# Shaping a minibinder for a DUF3494 domain

A methionine in a loop stands out at this site on a DUF3494 domain-containing protein, with side chains from both ends of the starting 64-residue minibinder gathered around it. The structures and effects on binding below may look reasonable, but all are computed and none measured.

Target: MAANKNIRIGPVALTTTLTTNILNPQTLTGGVSAGGTSNTATYLLIRHIRIANKTASAATFSLWIGATGANTAGTEFMGTAQSVPANSYVDWYGMIRLDTADFLVGGAGTTTALTFEAEGEIGVAG

Starting binder: QSYEEAMEFMRNSEDARRLWRFMARNPERYFSGFFREPGESEEENRERYLRRMMEAMREMREEQ

Here is the predicted structure of the unmutated complex.
């Protein structure tokens, strides 16, 4: 049986390389360990994303869900070039699943402006 | 329709994958405009997304 665990991801800086893999279950560990060992996640349910702008100028981000490094048209998650106001943030509250072959991919339109963080639930073994 | 019901649905890999594939056929319908709006609470944002996801689940079932 998979053991589910709440998890917090980030904050991490977004780069301008829009093929950057931001999230994938295989880089996460957690869940119940009978022997004291963390297990690698086999899926991630993302419930909240925050993207924050610590600069005095608005900056944009783009996100996709797909294979490693993929930003194929039609796979945009919440649109492209979405603006975050200066000294502010945007939130998304919802629910989306990433399996081991799924990646949240993307980045920002401007370097060193935006940070990404997320909260969700991971499953191990599954 | 509850958030917990949706979570349980999404814990099943085949159901979640099927829903994602269904929604991805029409990304403008299912993925646009879901960032939290000015004046919207986190619960209102979550409820708005959940309603859209539940609509997709119904539409997917009707296709079958």
């Amino acid at each position: 049986m998979a053991a589910n665990k709440n998890i917090r991801i980030g904050p991490v800086a977004l780069t301008t390389t829009l093929t950057t893999n931001i999230l994938n279950p295989q880089t996460l560990t957690g869940g119940v360990s009978a022997g004291g060992t963390s297990n690698t996640a086999t899926y991630l349910l993302i419930r909240h994303i925050r993207i924050a702008n610590k600069t005095a100028s608005a900056a944009t981000f783009s996100l996709w869900i797909g294979a490693t490094g993929a930003n194929t048209a039609g796979t945009e998650f919440m649109g492209t070039a979405q603006s975050v106001p200066a000294n502010s943030y945007v939130d998304w509250y919802g629910m989306i699943r990433l399996d081991t072959a799924d990646f949240l991919v993307g980045g920002a339109g401007t370097t060193t402006a935006l940070t990404f963080e997320a909260e969700g639930e991971i499953g191990v073994a599954g | 329709q509850s958030y917990e019901e949706a979570m349980e649905f999404m814990r099943n890999s085949e159901d979640a994958r099927r829903l994602w594939r269904f929604m991805a056929r029409n990304p403008e319908r299912y993925f646009s405009g879901f960032f939290r709006e000015p004046g919207e609470s986190e619960e209102e944002n979550r409820e708005r997304y959940l309603r859209r996801m539940m609509e997709a689940m119904r539409e997917m079932r009707e296709e079958q």

Each mutant is built on and compared with the baseline, the best design so far. Swapped residues always belong to the binder, and the partners named for them belong to the target.

## Around the target's Trp92 and Met95

The first mutant has isoleucine in place of Phe34, which only grazes Trp92, and phenylalanine in place of Tyr49, which lies against Trp92, Gly94 and Met95 and hydrogen-bonds to the Met95 backbone. It outperforms the start in silico and becomes the baseline. Ile34 reaches Phe77, Met78 and Trp92, while Phe49 keeps Trp92 and Gly94. Broader nonpolar contact may outweigh the lost hydrogen bond.

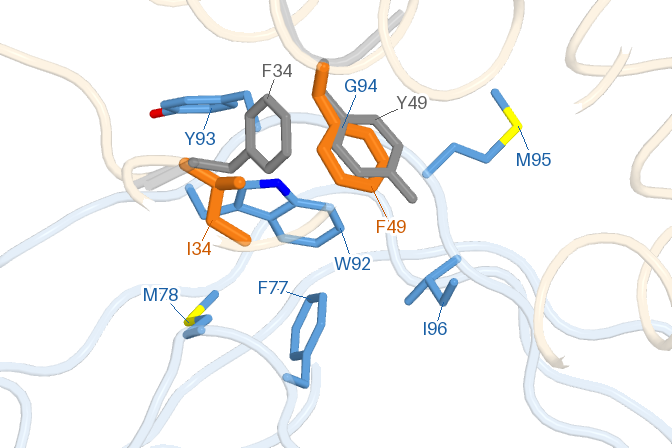
Isoleucine in place of Phe34 and phenylalanine in place of Tyr49 near the target's Phe77, Met78 and Trp92, with old side chains gray, new ones orange and target residues blue. In every panel, a dashed line is a polar contact in that particular model; the discussion ignores those that don't recur across predictions.

Next comes phenylalanine in place of Trp20, which touches Ile65, Phe77 and Ile96, with isoleucine in place of Asn45, which hydrogen-bonds to the Tyr93 backbone. This mutant is predicted to bind worse, and no reliable pose emerges. Isoleucine's side chain cannot make that bond, though the smaller ring could also matter.

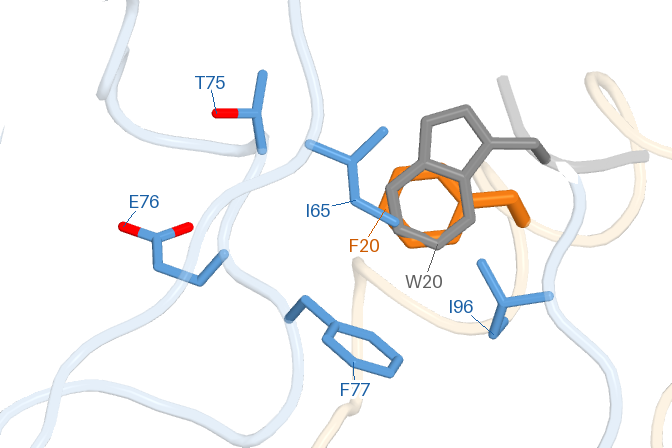
Phenylalanine in place of Trp20, beside the target's Ile65, Phe77 and Ile96.

Tyrosine in place of Arg11, on its own, replaces a salt-bridge partner of Glu121. The swap is predicted to be very damaging, leaving the binder's placement uncertain. A rigid, neutral ring is probably a poor substitute for a flexible cation here.

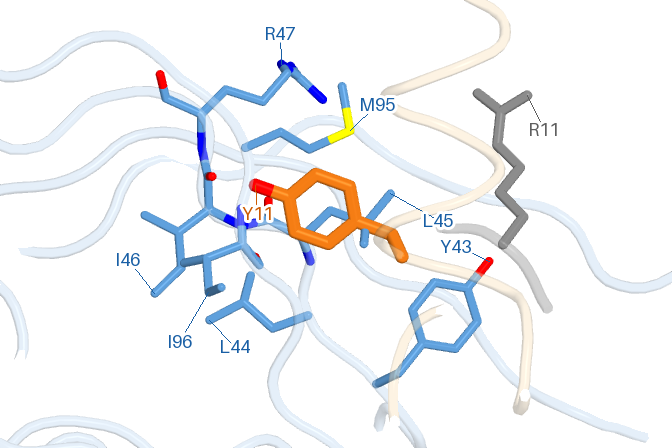
Tyrosine in place of Arg11, overlaid on the earlier pose near the target's Leu45 and Arg47.

Another mutant combines leucine in place of Met7, arginine in place of Phe31 and methionine in place of Arg46. The old residues touch Leu45 and Met95, Phe77, and Tyr93, respectively. Binding is predicted to be far worse, with no dependable pose. A charge beside nonpolar Phe77 is one suspect among these swaps.

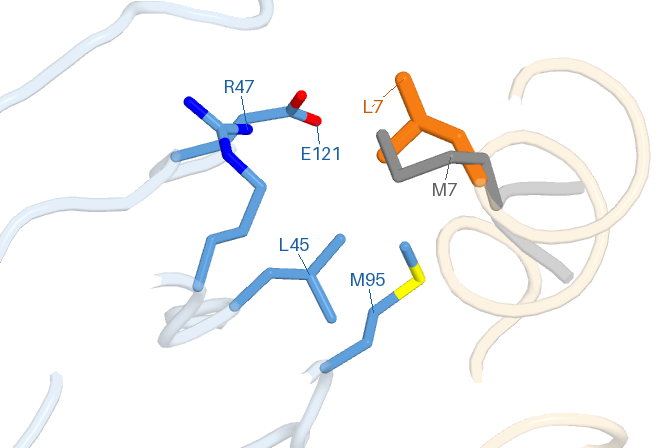
Leucine in place of Met7, by the target's Leu45 and Met95.

## The Gly74 loop and the patches flanking it

Glycine in place of Pro27 removes a ring that rests on Gly74. This is predicted to be advantageous, and the baseline adopts it. Gly27 forms a backbone-to-backbone hydrogen bond with Gly74. Proline has no amide hydrogen and restricts the chain, so a free NH or added flexibility likely allows the pairing.

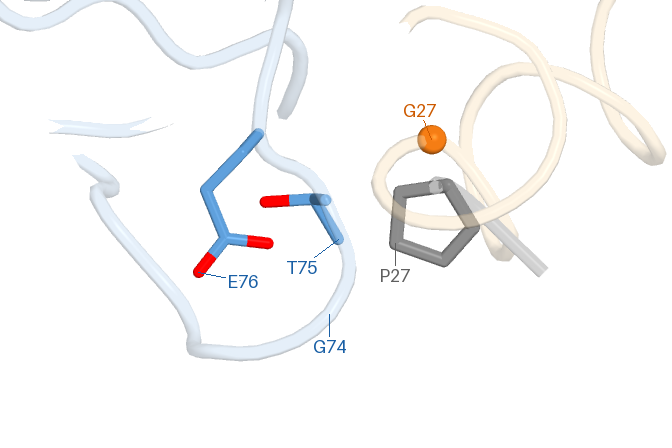
Glycine in place of Pro27, next to the target's Gly74, Thr75 and Glu76.

Glutamine in place of Arg11 comes with glycine in place of Asn12. The arginine bonds to Glu121 and, through a backbone hydrogen bond, to Arg97; the asparagine has no lasting partner. The pair is expected to reduce affinity sharply, and the pose is unresolved. Lost charge or a loosened end to the first helix could be responsible.

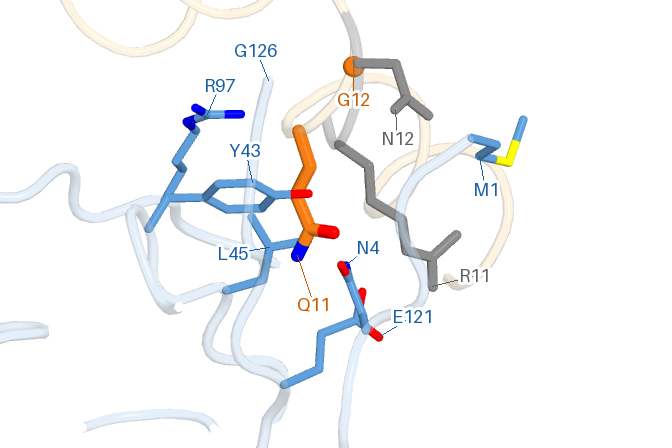
Glutamine in place of Arg11 and glycine in place of Asn12, overlaid on the earlier pose near the target's Arg97 and Glu121.

Now take tyrosine in place of Asn26, isoleucine in place of Glu28 and methionine in place of Phe49. Asn26 brushes Gly74, Glu28 pairs with its backbone, and Phe49 covers Trp92, Gly94 and Met95. The mutant underperforms badly in silico. Without a trustworthy pose, a disturbed loop pairing cannot be told apart from the missing ring.

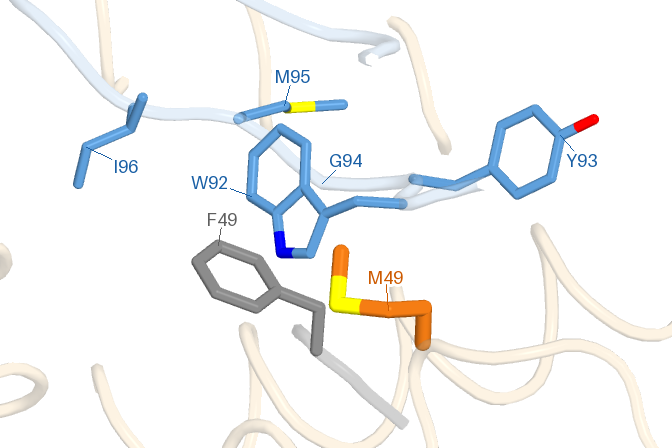
Methionine in place of Phe49, near the target's Trp92, Gly94 and Met95.

Glutamine in place of Glu28, which sits near the like-charged Glu76, joins leucine in place of Phe31 and tyrosine in place of Phe35. Phe31 touches Ile65 and Phe77 and pairs with the Met78 backbone; Phe35 spans Phe61, Met78 and Val90 through Trp92. The set is predicted to be harmful. The repulsion disappears and Tyr35 hydrogen-bonds to Gln82, but Leu31 leaves Ile65, Tyr35 leaves Phe61, and the binder's Ile34 loses its nonpolar partners. That lost packing plausibly outweighs the polar gains.

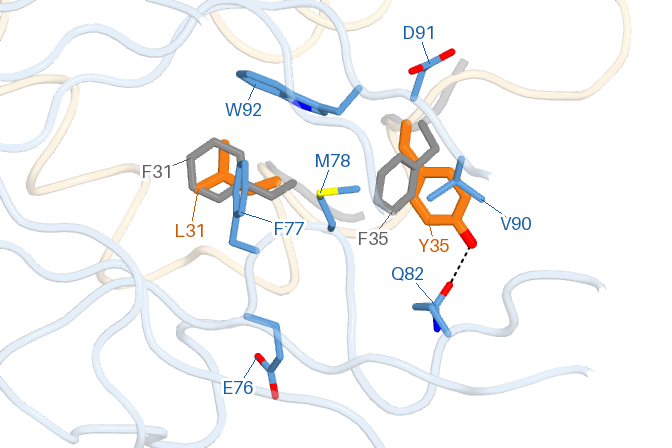
Tyrosine in place of Phe35 and leucine in place of Phe31, with the target's Phe77, Met78, Gln82 and Trp92.

## Along the target's Val90 to Leu98

Leucine in place of Trp20 is tried alone. The tryptophan now contacts Ile65, Ile96, Arg97 and Leu98 and hydrogen-bonds to the Arg97 backbone. Predicted binding is much worse, and no convincing pose is found. In this baseline, leucine may not make up for the ring's area and hydrogen bond.

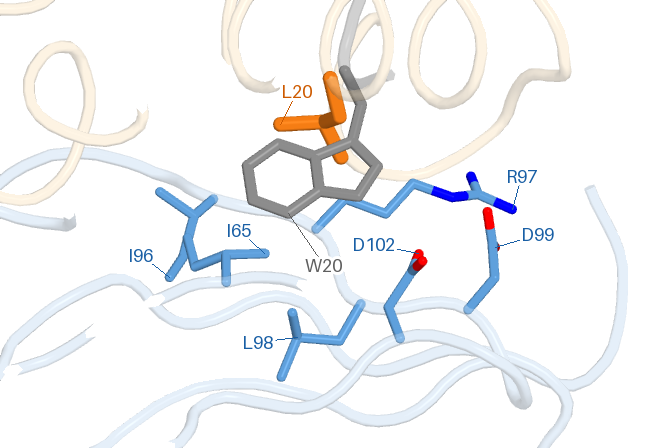
Leucine in place of Trp20, overlaid on the earlier pose by the target's Ile65, Ile96 and Leu98.

Glycine in place of Phe35, the ring spanning Phe61 to Trp92, is combined with arginine in place of Glu42 and glutamine in place of Asn45, both neighbors of Tyr93. Together they are predicted to be highly damaging. Arg42 and Gln45 preserve the Tyr93 contacts, but Gly35 only skims Val90 and Asp91, so the vacated nonpolar patch is the likeliest cause.

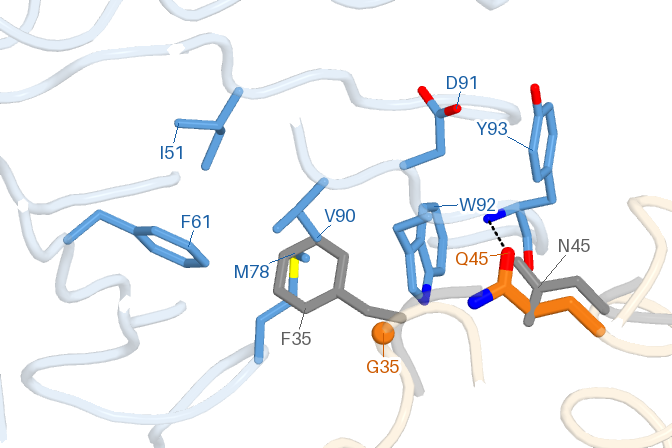
Glycine in place of Phe35 and glutamine in place of Asn45, with the target's Phe61, Val90, Trp92 and Tyr93.

Alanine in place of Met7 and aspartate in place of Phe49 alter two residues flanking Met95; Met7 also reaches Leu45 and Arg47. A steep drop in affinity is expected. Ala7 retains only Met95, while Asp49 hydrogen-bonds to Trp92 but loses Met95, as do the binder's Ala6 and Met53. Uncovering the methionine and putting a charge nearby both look costly.

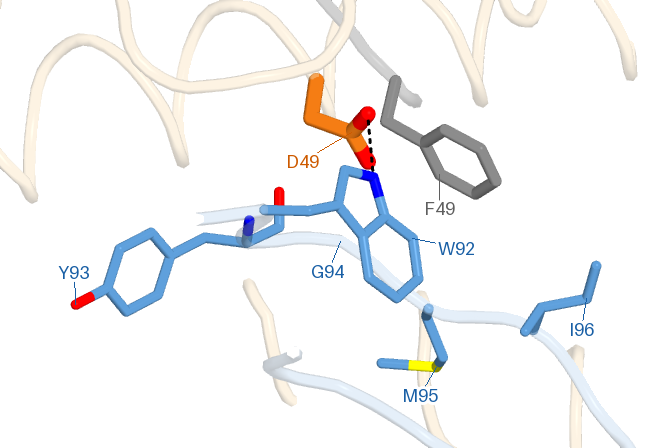
Aspartate in place of Phe49, beside the target's Trp92, Gly94 and Met95.

Tyrosine in place of Arg11, the partner of Arg97 and Glu121, returns alongside tyrosine in place of Phe31, which lies on Ile65 and Phe77. This mutant falls far below the baseline in silico and has no settled pose. The earlier result for Tyr11 could explain that without the second swap.

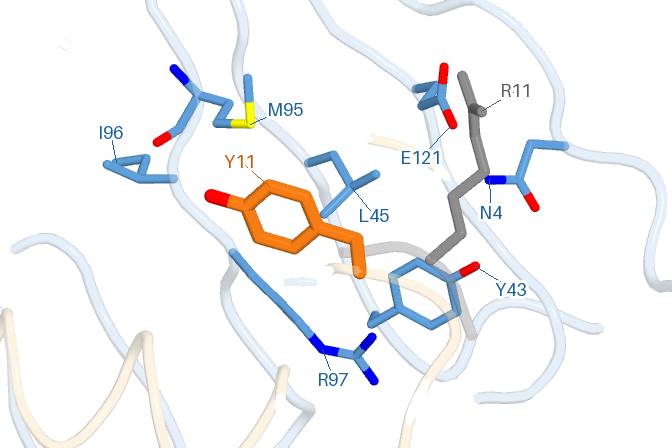
Tyrosine in place of Arg11, overlaid on the earlier pose near the target's Leu45, Arg97 and Glu121.

Leucine in place of Trp20, the ring between Ile65 and Leu98, also reappears, with proline in place of Ser13, which has no stable partner, and glycine in place of Glu42, which touches Tyr93. This mutant is predicted to bind better, and all three swaps enter the baseline. Leu20 meets Ile65, Ile96, Leu98 and Asp102, while Pro13 grazes Arg97 and Gly42 grazes Tyr93.

The binder's Arg46 gains hydrogen bonds to the backbones of the target's Arg47, Tyr93 and Gly94, and Arg11 loses its salt bridge, so that bridge appears dispensable here. Given the result for leucine alone, its companions presumably change how the helices sit, though their roles cannot be separated.

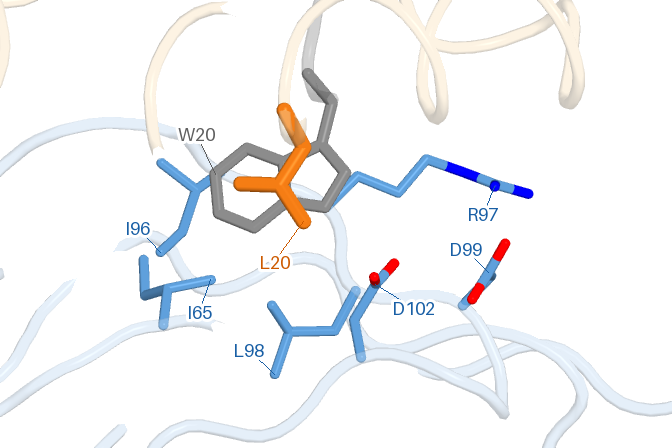
Leucine in place of Trp20, among the target's Ile65, Ile96, Leu98 and Asp102.

Serine in place of Ala24, a neighbor of Ile65, is paired with isoleucine in place of Phe35, which still stretches from Phe61 to Trp92. The pair is expected to enhance affinity and is carried forward. Ser24 stays on Ile65, and Ile35 settles against Met78, Gln82 and Val90. A ring seems unnecessary there, but the contacts do not explain the gain.

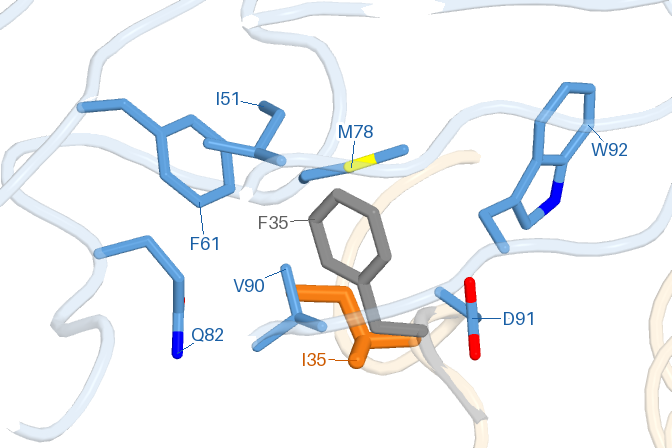
Isoleucine in place of Phe35, with the target's Met78, Gln82 and Val90.

## The nonpolar patches and their charged rim

Arginine in place of Ala16, which nestles against Arg97, accompanies isoleucine in place of Phe49, now touching Trp92, Gly94, Met95 and Ile96. The combination is predicted to be severely harmful and yields no credible pose. Crowding and repulsion at Arg97 are possible, as is a poorer fit without the flat ring.

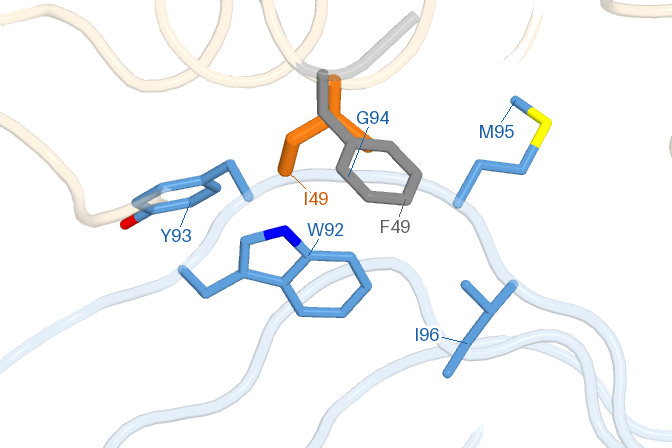
Isoleucine in place of Phe49, overlaid on the earlier pose by the target's Trp92 and Met95.

Tyrosine in place of Phe31, by itself, adds just a hydroxyl to the ring contacting Ile65 and Phe77. The mutant is predicted to bind far worse. Tyr31 holds no consistent contact, and the binder's Leu20 and Arg21 lose partners as the pose shifts. The site probably lacks room or a polar partner for the hydroxyl.

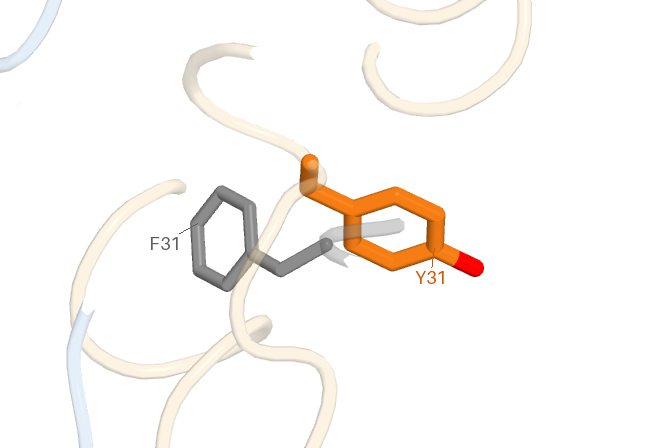
Tyrosine in place of Phe31, with the old binder overlaid on the new pose and no target residue near enough to draw.

Glutamate in place of Ala16, beside Arg97, comes with lysine in place of Arg17, which forms a salt bridge to Asp99. Affinity is expected to fall greatly, and the pose is indeterminate. The charges look complementary, so limited room at 16 or lysine's different geometry may be the trouble.

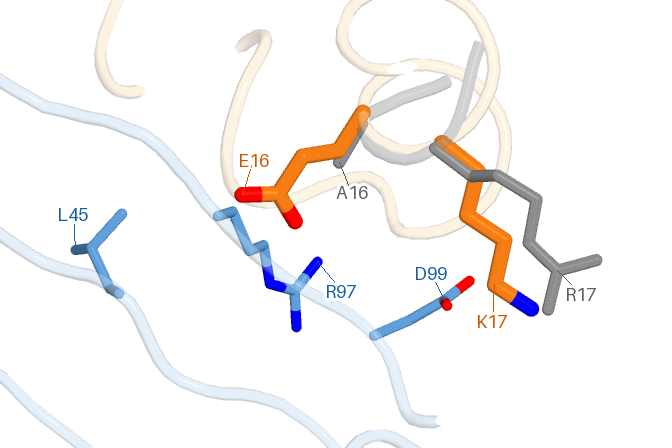
Glutamate in place of Ala16 and lysine in place of Arg17, overlaid on the earlier pose near the target's Arg97 and Asp99.

Aspartate in place of Arg36 is tested with serine in place of Phe49, the ring over Trp92 and Met95. Arg36 holds Asp91 by a salt bridge and backbone pairing, and leans on Tyr93. The mutant underperforms by a wide margin in silico, with no clear placement. Repulsion from Asp91 and lost nonpolar cover could each contribute.

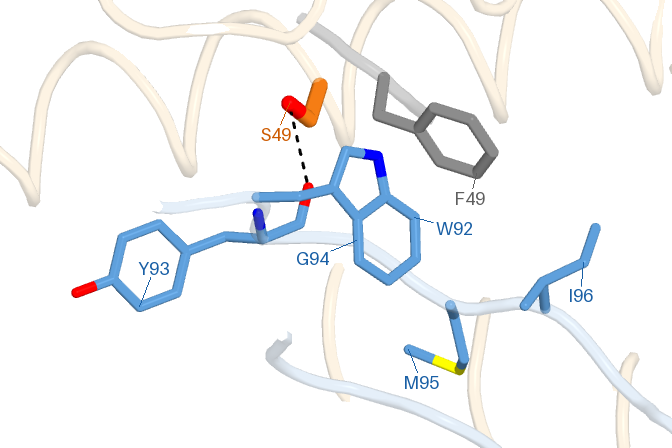
Serine in place of Phe49, near the target's Trp92, Gly94 and Met95.

Tyrosine in place of Arg36, the Asp91 partner, goes with leucine's isomer isoleucine in place of Leu50, which touches Met95. These swaps are predicted to be strongly damaging, and the pose cannot be trusted. The salt bridge is no longer possible, and a beta-branched residue may also suit the helix less well.

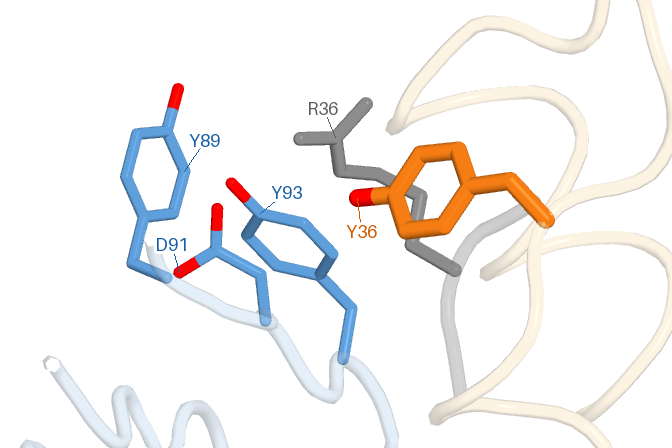
Tyrosine in place of Arg36, by the target's Tyr89, Asp91 and Tyr93.

## What this surface asks of a binder

The best design carries Pro13, Leu20, Ser24, Gly27, Ile34, Ile35, Gly42 and Phe49. It is predicted to bind far better than the start, with a confidently modelled interface.

Final binder: QSYEEAMEFMRNPEDARRLLRFMSRNGERYFSGIIREPGESGEENRERFLRRMMEAMREMREEQ

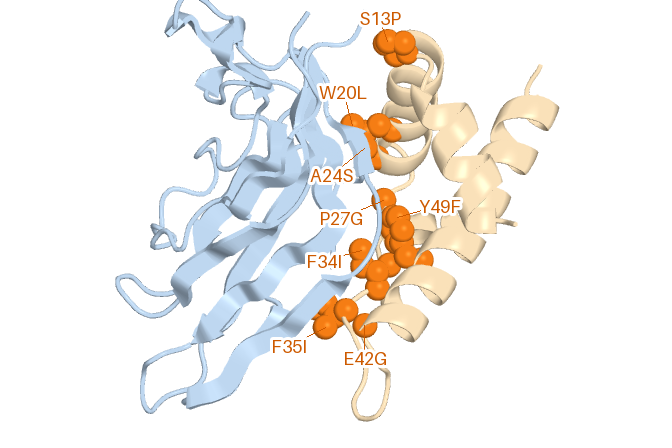
The final complex, with the target pale blue, the binder pale orange and side chains that differ from the start as orange spheres.

The predictions favor nonpolar cover for the target's Met95 and Trp92, supplied by the binder's Met7, Met10, Phe49 and Leu50. They favor phenylalanine at 31 against the target's Ile65 and Phe77, isoleucines at 34 and 35 around its Met78, and glycine at 27 to pair with its Gly74. Leucine at 20 is favored only in company with the swaps at 13 and 42.

At the rim, the modelled binder uses Arg17 and Arg21 for the target's Asp99 and Asp102, Arg36 for its Asp91, and Asn45 and Arg46 for the backbone around its Tyr93.

The clearest things to avoid are tyrosines at 11 and 31. On weaker evidence from combined swaps, the predictions also discourage enlarging Ala16, stripping the side chain from 35, replacing Arg36 or giving up the ring at 49.